The target is NADH dehydrogenase from Spirochaetales, possibly a single domain of it: MKKNRVKICMGTACYVMGSTQLLRLEEEIGPDLCDLVEVEGVRCLGYCEDSSRGRAPFVTVDDECIADATVETVLEALRRRREADDEGGAS

The starting binder is a nanobody, numbered sequentially along its chain: QVQLQESGGGLVQPGGSLRLSCAASGDISRLLNTGWYRQSPGKQRELVATIDSDGDTYHVYSVKGRFTISRENAKNAWYLQMNSLKPEDTGVYYCHAITRRLLLSWGQGTQVTVSS

Co-folded model of the target and the binder:
Amino acid sequence: MKKNRVKICMGTACYVMGSTQLLRLEEEIGPDLCDLVEVEGVRCLGYCEDSSRGRAPFVTVDDECIADATVETVLEALRRRREADDEGGAS
Amino acid sequence: QVQLQESGGGLVQPGGSLRLSCAASGDISRLLNTGWYRQSPGKQRELVATIDSDGDTYHVYSVKGRFTISRENAKNAWYLQMNSLKPEDTGVYYCHAITRRLLLSWGQGTQVTVSS
């Protein structure tokens, strides 16, 4: 069974821009997805100094970078990836 | 659980200096961001300074040039050197940390009073 991995940047730039607001993500995922998603903090995703990626805070969902991340935009990205997996697989 | 212990607060004259220390213990995974908040009388708790595991720092404008945050990763400790203290710096100072497991922890608070 494939798990999605969410990495939340807790480096100083992202922290100052509010990455701690994303701590509620695990509560918002709900029981349907909690065994299918891993959430962790990381010190740096390497995007904070690359303005072409947008503004902090940064999150990755697997390989997808989300700038200006909110719980809502992260959940939307998770939903898209789960739907793609369901369409590609039998189970 | 991560436990945080502050030390170093006290009473000091305007223009004086204090050094706050925070040490982490318990279920320490990886401290990603560590720092200090303060709560002044009649105000909400505000960020004072923060530092990540790579040593990148932020200081709120009102303390820039007067306060310096530092961190000893090997000791799971971080410090706030407070120079040129003003009465406006009076408040309860709390250390904080967030870990790889996204656990946000706070110390109990240490009082800093700047008064003649």
């Amino acid at each position: 069974m494939k798990k999605n991995r969410v990495k939340i940047c807790m480096g100083t730039a992202c922290y100052v821009m509010g990455s701690t607001q994303l701590l509620r993500l695990e509560e918002e995922i709900g029981p349907d997805l909690c065994d299918l998603v891993e959430v962790e903090g990381v010190r740096c995703l390497g995007y904070c100094e690359d303005s072409s990626r947008g503004r902090a805070p940064f999150v990755t969902v697997d390989d997808e970078c989300i700038a200006d991340a909110t719980v809502e935009t992260v959940l939307e990205a998770l939903r898209r990836r789960r739907e793609a997996d369901d369409e590609g697989g039998a189970s | 659980q991560v436990q945080l212990q502050e030390s170093g607060g006290g009473l000091v004259q305007p223009g004086g200096s204090l050094r706050l220390s925070c040490a982490a213990s318990g279920d320490i995974s990886r401290l990603l961001n560590t720092g200090w908040y303060r709560q002044s009388p009649g105000k909400q708790r505000e960020l004072v300074a923060t530092i990540d595991s790579d040593g990148d720092t932020y200081h709120v404008y009102s303390v820039k040039g007067r306060f310096t945050i530092s961190r000893e990763n090997a000791k799971n400790a971080w410090y706030l050197q407070m120079n040129s203290l003003k009465p406006e710096d009076t408040g309860v100072y709390y250390c904080h940390a967030i870990t790889r497991r996204l656990l946000l922890s706070w110390g109990q608070g240490t009082q800093v009073t700047v008064s003649s």

None of these binders has been made or tested; all structures and binding effects are predictions.

## Candidate 1: D52E and L102I

For the D52E and L102I variant, we'd expect much weaker binding than for the starting nanobody, which remains the parent sequence. In the parent, CDR2 residue D52 lies against target G11 and T12, hydrogen bonding to the threonine's backbone and side chain. L102, in CDR3, rests on target M10, L23, E40 and G41. The variant cannot be placed reliably on the target, and either change could be responsible.

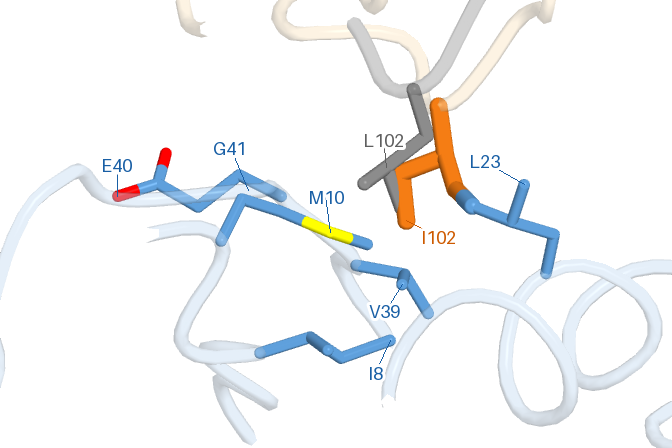
L102I is shown with the old side chain gray, the new one orange, and target I8, M10, L23 and V39 to G41 blue. Throughout, dashed lines are the polar contacts of just the one model drawn; the text follows the consensus of the predictions, so the two can differ.

## Candidate 2: R100E

The R100E variant should bind more tightly than the parent sequence, according to the prediction. This CDR3 position gives up a salt bridge to target E40 but keeps its main-chain hydrogen bond with target G41, while binder T50 gains contact with target Y15. The salt bridge seems dispensable, though the contacts don't clearly explain why glutamate does better. R100E is carried forward.

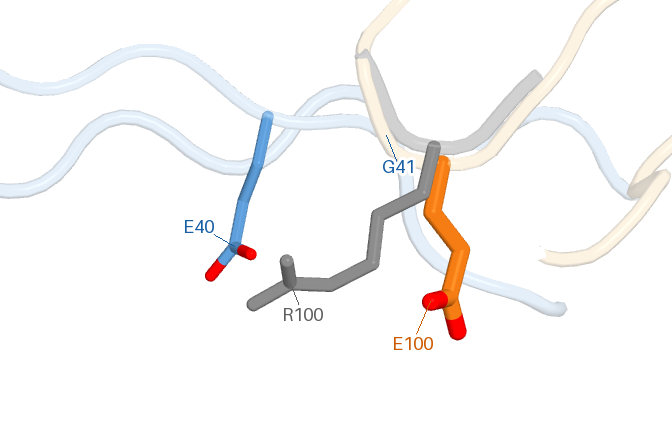
R100E is shown beside target E40 and G41.

## Candidate 3: R30G and L103R

In a word, the predicted effect of R30G with L103R is neutral. Glycine removes a CDR1 positive charge that sits near target R43 and makes no lasting contact of its own. Binder position 103, in CDR3, stays out of the interface as leucine or arginine. Neither change is kept.

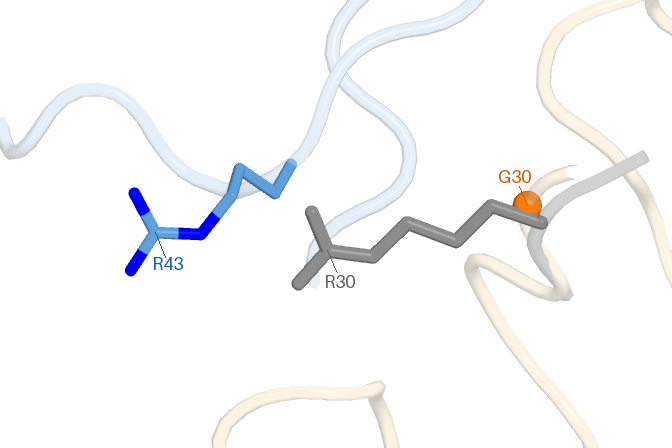
R30G is shown near target R43.

## Candidate 4: L103R

For L103R alone, predicted binding holds. Neither side chain engages the target steadily, which probably explains why a charge can replace a hydrophobic group here. It also suggests that the previous pair hid no offsetting effects. The parent sequence stays as it is.

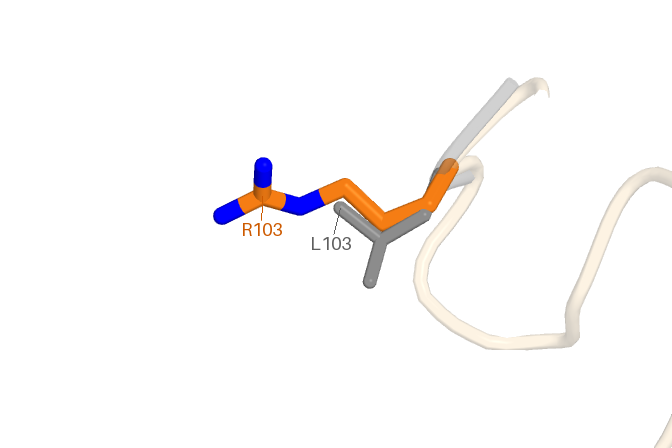
L103R is shown with no target residue near enough to draw.

## Candidate 5: D52F and I98L

With D52F and I98L in place, the binder is predicted to fall far short of the parent sequence. No dependable binding mode emerges. Phenylalanine cannot reproduce the aspartate's side-chain hydrogen bonds to target T12, and leucine shifts the branching of a CDR3 residue that touches target M10 and L23. Either could matter, and both are dropped.

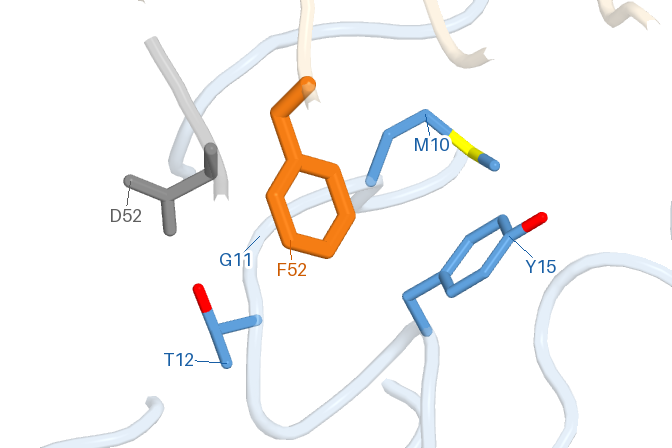
D52F is shown with target M10, G11, T12 and Y15.

## Candidate 6: D56I

The sequence containing D56I binds with about the same computed strength as the parent. This CDR2 residue hydrogen bonds to target T12 through its own backbone, so the bond can survive a new side chain. Isoleucine adds some packing against that threonine without evident benefit, and is not kept.

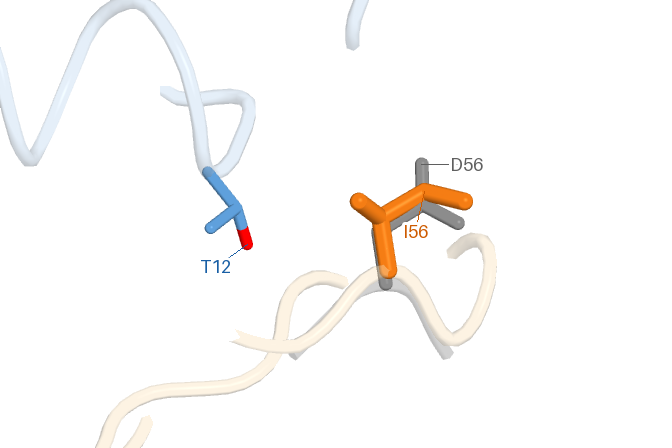
D56I is shown beside target T12.

## Candidate 7: N33H and T99D

For N33H with T99D, we'd expect binding to be far weaker than the parent's. N33, in CDR1, hydrogen bonds to the backbone of target M10 and leans on target Y15, whereas T99, in CDR3, has no stable partner. The variant's placement is uncertain. I suspect the bulkier histidine, though this pair cannot establish that. Neither change goes forward.

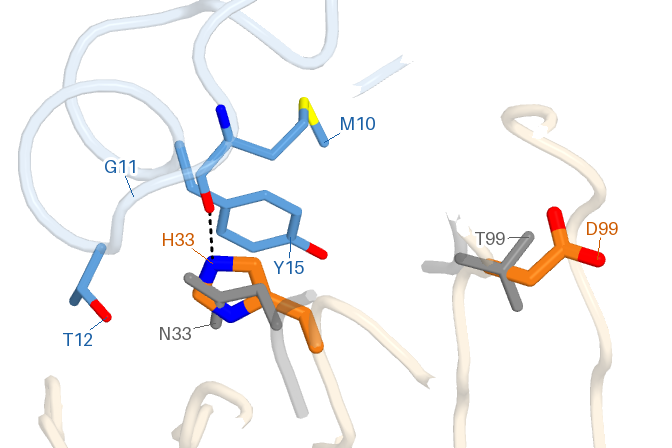
N33H and T99D are shown with target M10, G11, T12 and Y15.

## Candidate 8: D52Y

The D52Y variant is predicted to bind much less tightly than the parent sequence. Here a single change is enough to leave the nanobody without a convincing position on the target. A large ring probably fits poorly where the short carboxylate meets target G11 and T12, and a tyrosine hydroxyl would reach too far to make the same hydrogen bonds. The binder keeps D52.

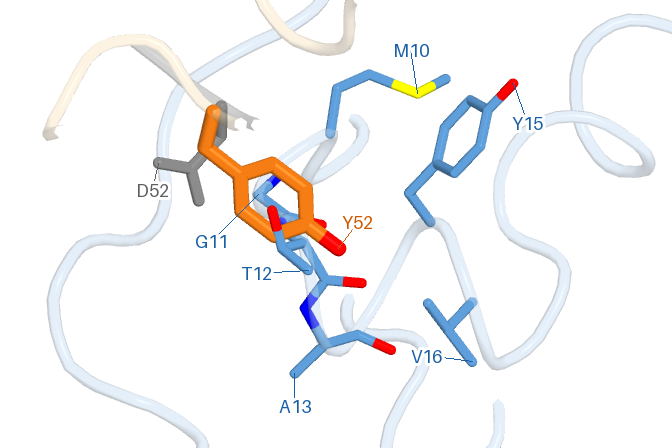
D52Y is laid onto the parent's pose, with target M10 to A13, Y15 and V16.

## Candidate 9: R30E

If I had to sum up the prediction for R30E in a word, it'd be neutral. Reversing the charge turns a potential repulsion with target R43 into a salt bridge. That looks attractive, but ion pairs often gain little once the cost of shedding water is paid, which may be the case here. The change is not adopted.

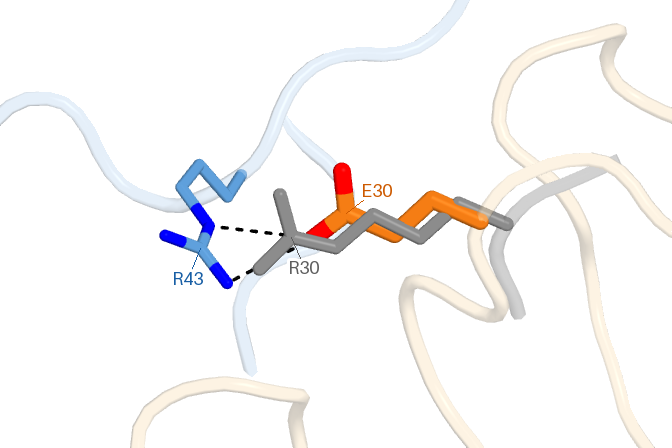
R30E is shown with target R43.

## Candidate 10: N33D and Y58Q

When N33D and Y58Q come together, predicted binding worsens sharply, and the modelled complex is unreliable. Aspartate is close to asparagine in size but lacks the amide that donates a hydrogen bond to the backbone of target M10. Glutamine removes the CDR2 ring that covers target V16. Both losses are plausible causes, and the parent sequence stands.

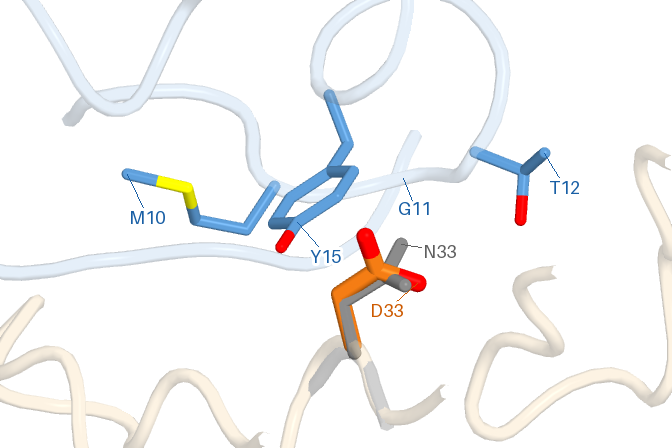
N33D is laid onto the parent's pose, with target M10, G11, T12 and Y15.

## Candidate 11: R30L

With R30L in place, the modelled binder appears to match the parent sequence. Leucine removes the charge near target R43 and finds no steady partner, while binder N33 picks up a hydrogen bond to target T12. Arginine, glycine, glutamate and leucine all fare alike, so this position seems to contribute little. The binder retains R30.

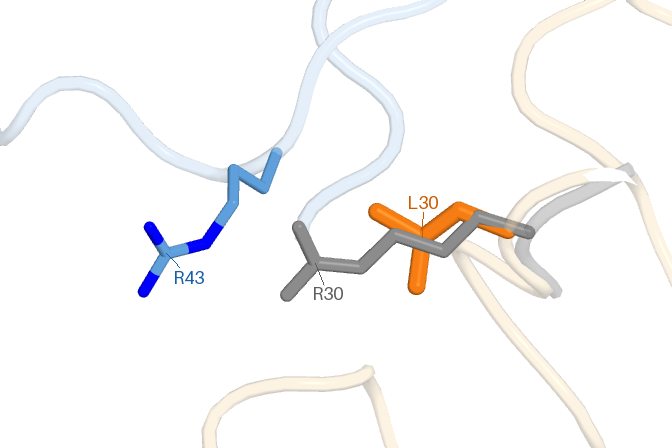
R30L is shown near target R43.

## Candidate 12: T99D and L104Q

The sequence containing T99D and L104Q is predicted to bind more tightly than the parent. In CDR3, position 99 still makes no lasting target contact, and Q104 lies against target L23 as the leucine did. These contacts don't explain the gain, and neither change can take the credit alone. Both join R100E in the new parent sequence. That T99D is tolerated here points further toward N33H as the trouble in candidate 7.

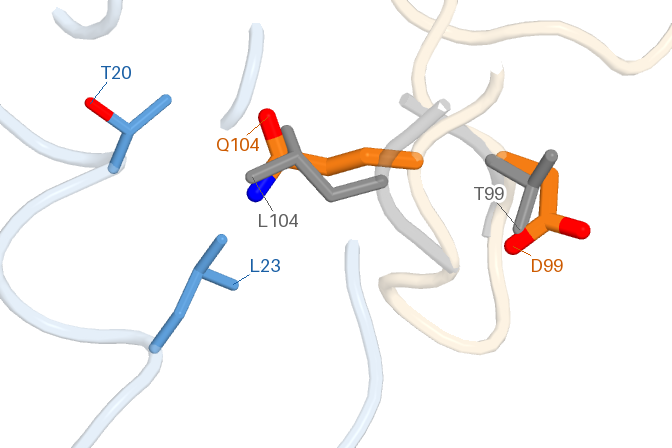
L104Q and T99D are shown with target T20 and L23.

## Candidate 13: N33D and L102I

For the N33D and L102I variant, we'd expect much weaker binding than the new parent's. It settles into no trustworthy arrangement. Aspartate removes the donor to the backbone of target M10, and isoleucine reshapes the side chain seated on target M10, L23, E40 and G41. Each has appeared in another poor pair, but neither alone, so the blame stays unresolved. Both are discarded.

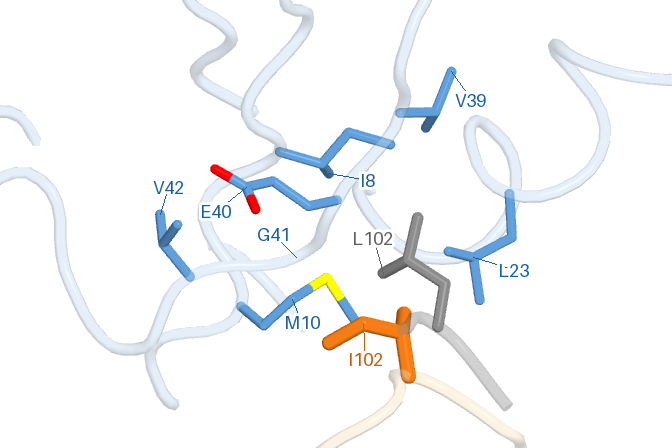
L102I is shown with target I8, M10, L23 and V39 to V42.

## Candidate 14: D54W and Y58N

The D54W and Y58N variant should, by prediction, bind far less tightly than the parent sequence. In CDR2, tryptophan trades the salt bridge with target R43 for packing against target R43 and C44. Asparagine still reaches target V16 but offers much less nonpolar surface than tyrosine. The lost charge pair, the lost ring or both may account for the drop, and neither change is kept.

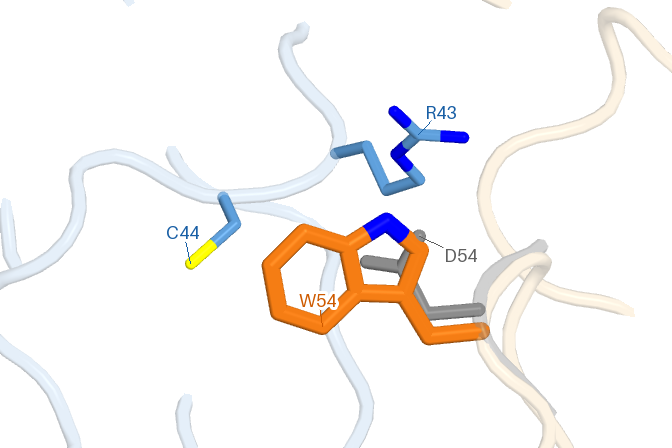
D54W is shown beside target R43 and C44.

## Candidate 15: N33Y and D56H

In short, the prediction for N33Y with D56H is much worse, with no well-defined complex to inspect. Binder position 56 has already accepted isoleucine while holding its backbone bond to target T12. Suspicion therefore falls on the tyrosine, which may be too large for the asparagine's place against target M10 and Y15. The parent sequence is unchanged.

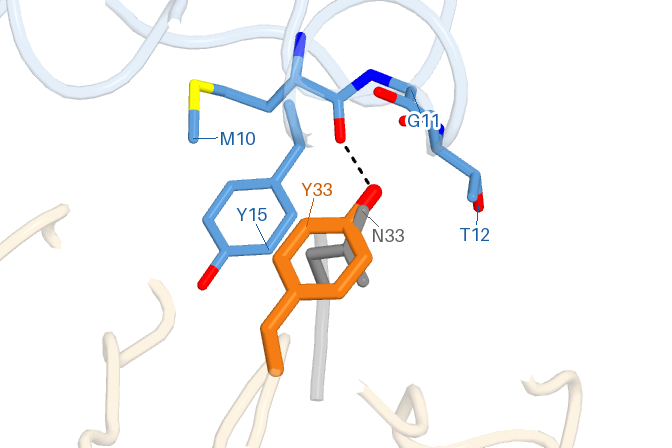
N33Y is shown with target M10, G11, T12 and Y15.

## Candidate 16: Y58I

For Y58I on its own, predicted binding worsens. Isoleucine keeps the contact with target V16 and also touches target T12, so simply being hydrophobic and within reach seems insufficient. The broad, flat tyrosine ring may cover this helical patch better than a branched side chain does. The binder keeps Y58.

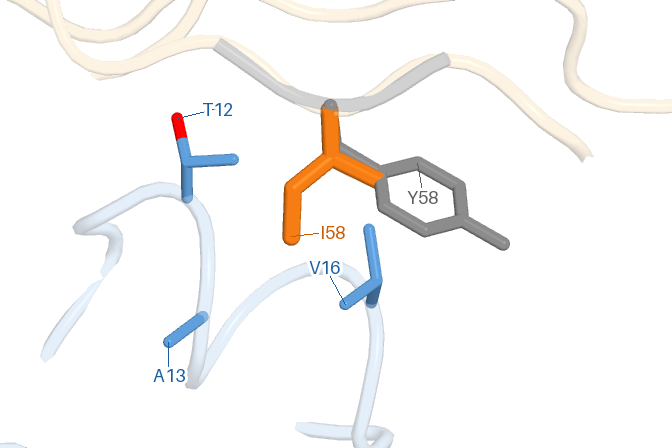
Y58I is shown with target T12, A13 and V16.

## Candidate 17: L102F

With L102F in place, the binder is expected to underperform the parent sequence by a wide margin. Phenylalanine retains the leucine's partners and extends to target I8, E26 and V39, but binder Q104 loses contact with target L23. My reading is that the ring overfills the site and disturbs the neighboring part of CDR3, despite touching more of the target. The leucine stays.

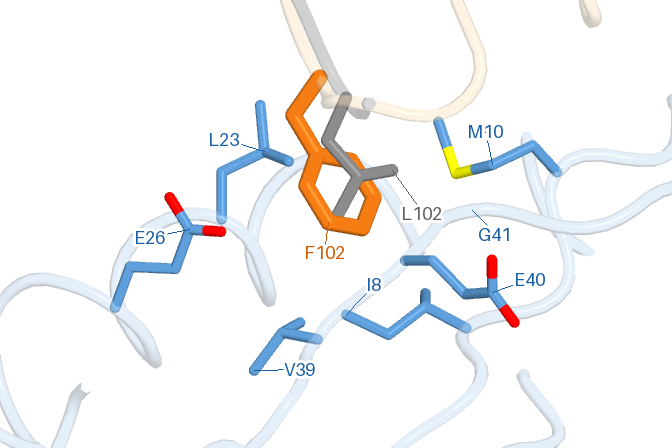
L102F is shown with target I8, M10, L23, E26 and V39 to G41.

## Candidate 18: D56Y

The sequence containing D56Y binds with essentially unchanged predicted tightness. Tyrosine preserves the backbone hydrogen bond to target T12 and adds no steady contact. As with isoleucine, the main chain appears to do the work, and the change is not carried forward.

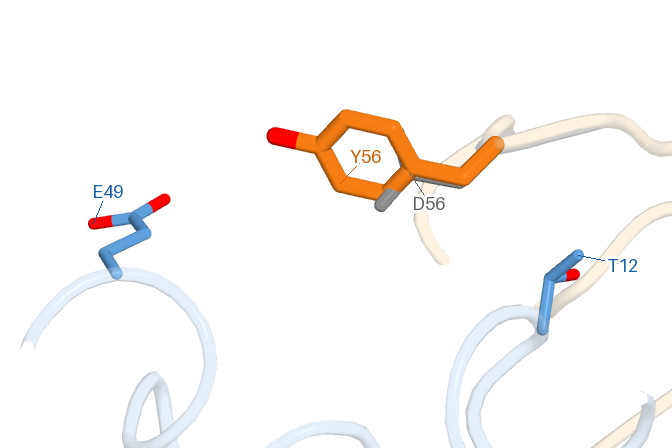
D56Y is shown with target T12 and E49.

## Candidate 19: D52G and D56Y

For D52G with D56Y, we'd expect weaker binding than the parent's. Glycine keeps the backbone hydrogen bond to target T12 but loses the aspartate's packing and side-chain bonds. Binder D54 now touches target G11 and bonds to target T12, giving up its salt bridge with target R43. Binder Y56 adds packing against target T12 and a hydrogen bond to target E49.

Since D56Y alone is neutral, D52G is the likely cause. Glycine may leave room for binder D54 to stand in, which could explain why the loss is milder than with larger replacements. Neither change is kept.

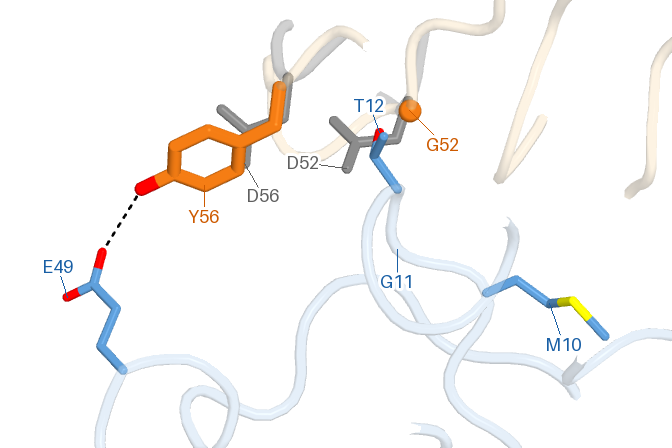
D52G and D56Y are shown with target M10, G11, T12 and E49.

## What the target favors

The best design is candidate 12, which carries R100E, T99D and L104Q: QVQLQESGGGLVQPGGSLRLSCAASGDISRLLNTGWYRQSPGKQRELVATIDSDGDTYHVYSVKGRFTISRENAKNAWYLQMNSLKPEDTGVYYCHAIDERLLQSWGQGTQVTVSS

It is predicted to bind much better than the starting nanobody, with moderate confidence in the modelled interface.

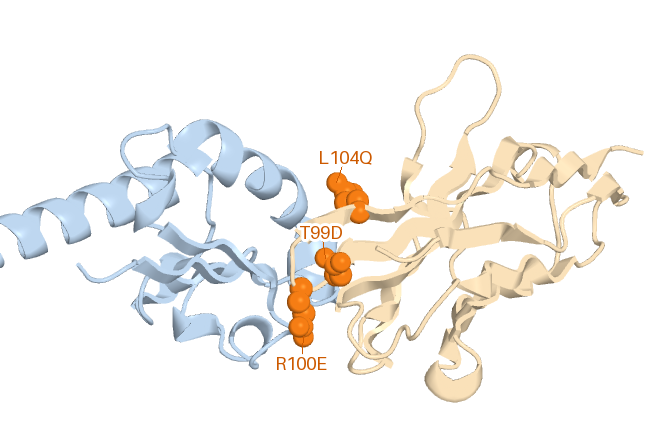
The final complex shows the target in pale blue, the binder in pale orange, and the side chains changed by R100E, T99D and L104Q as orange spheres.

The predictions favor short, polar side chains against target M10 to T12. Binder D52 is the clearest case, and N33 probably needs its amide, although it is only ever changed in pairs. Nearby, binder N33, Y37, T50 and H96 surround target Y15, and binder Y58 suits target V16 better than isoleucine does. Binder D54 pairs with target R43, though that bridge's value is never isolated.

Around target M10 and L23, the best design uses aliphatic side chains at binder L32, I98 and L102. In CDR3, the predictions prefer glutamate to arginine at 100, with the backbone bond to target G41 intact, and favor D99 and Q104 together. Binder positions 30, 56 and 103 tolerate varied chemistry without apparent gain.

The predictions argue against replacing binder D52 or N33, removing the ring at binder Y58, or enlarging binder L102 to phenylalanine. On this surface, an added salt bridge or a wider footprint is not enough reason to expect tighter binding.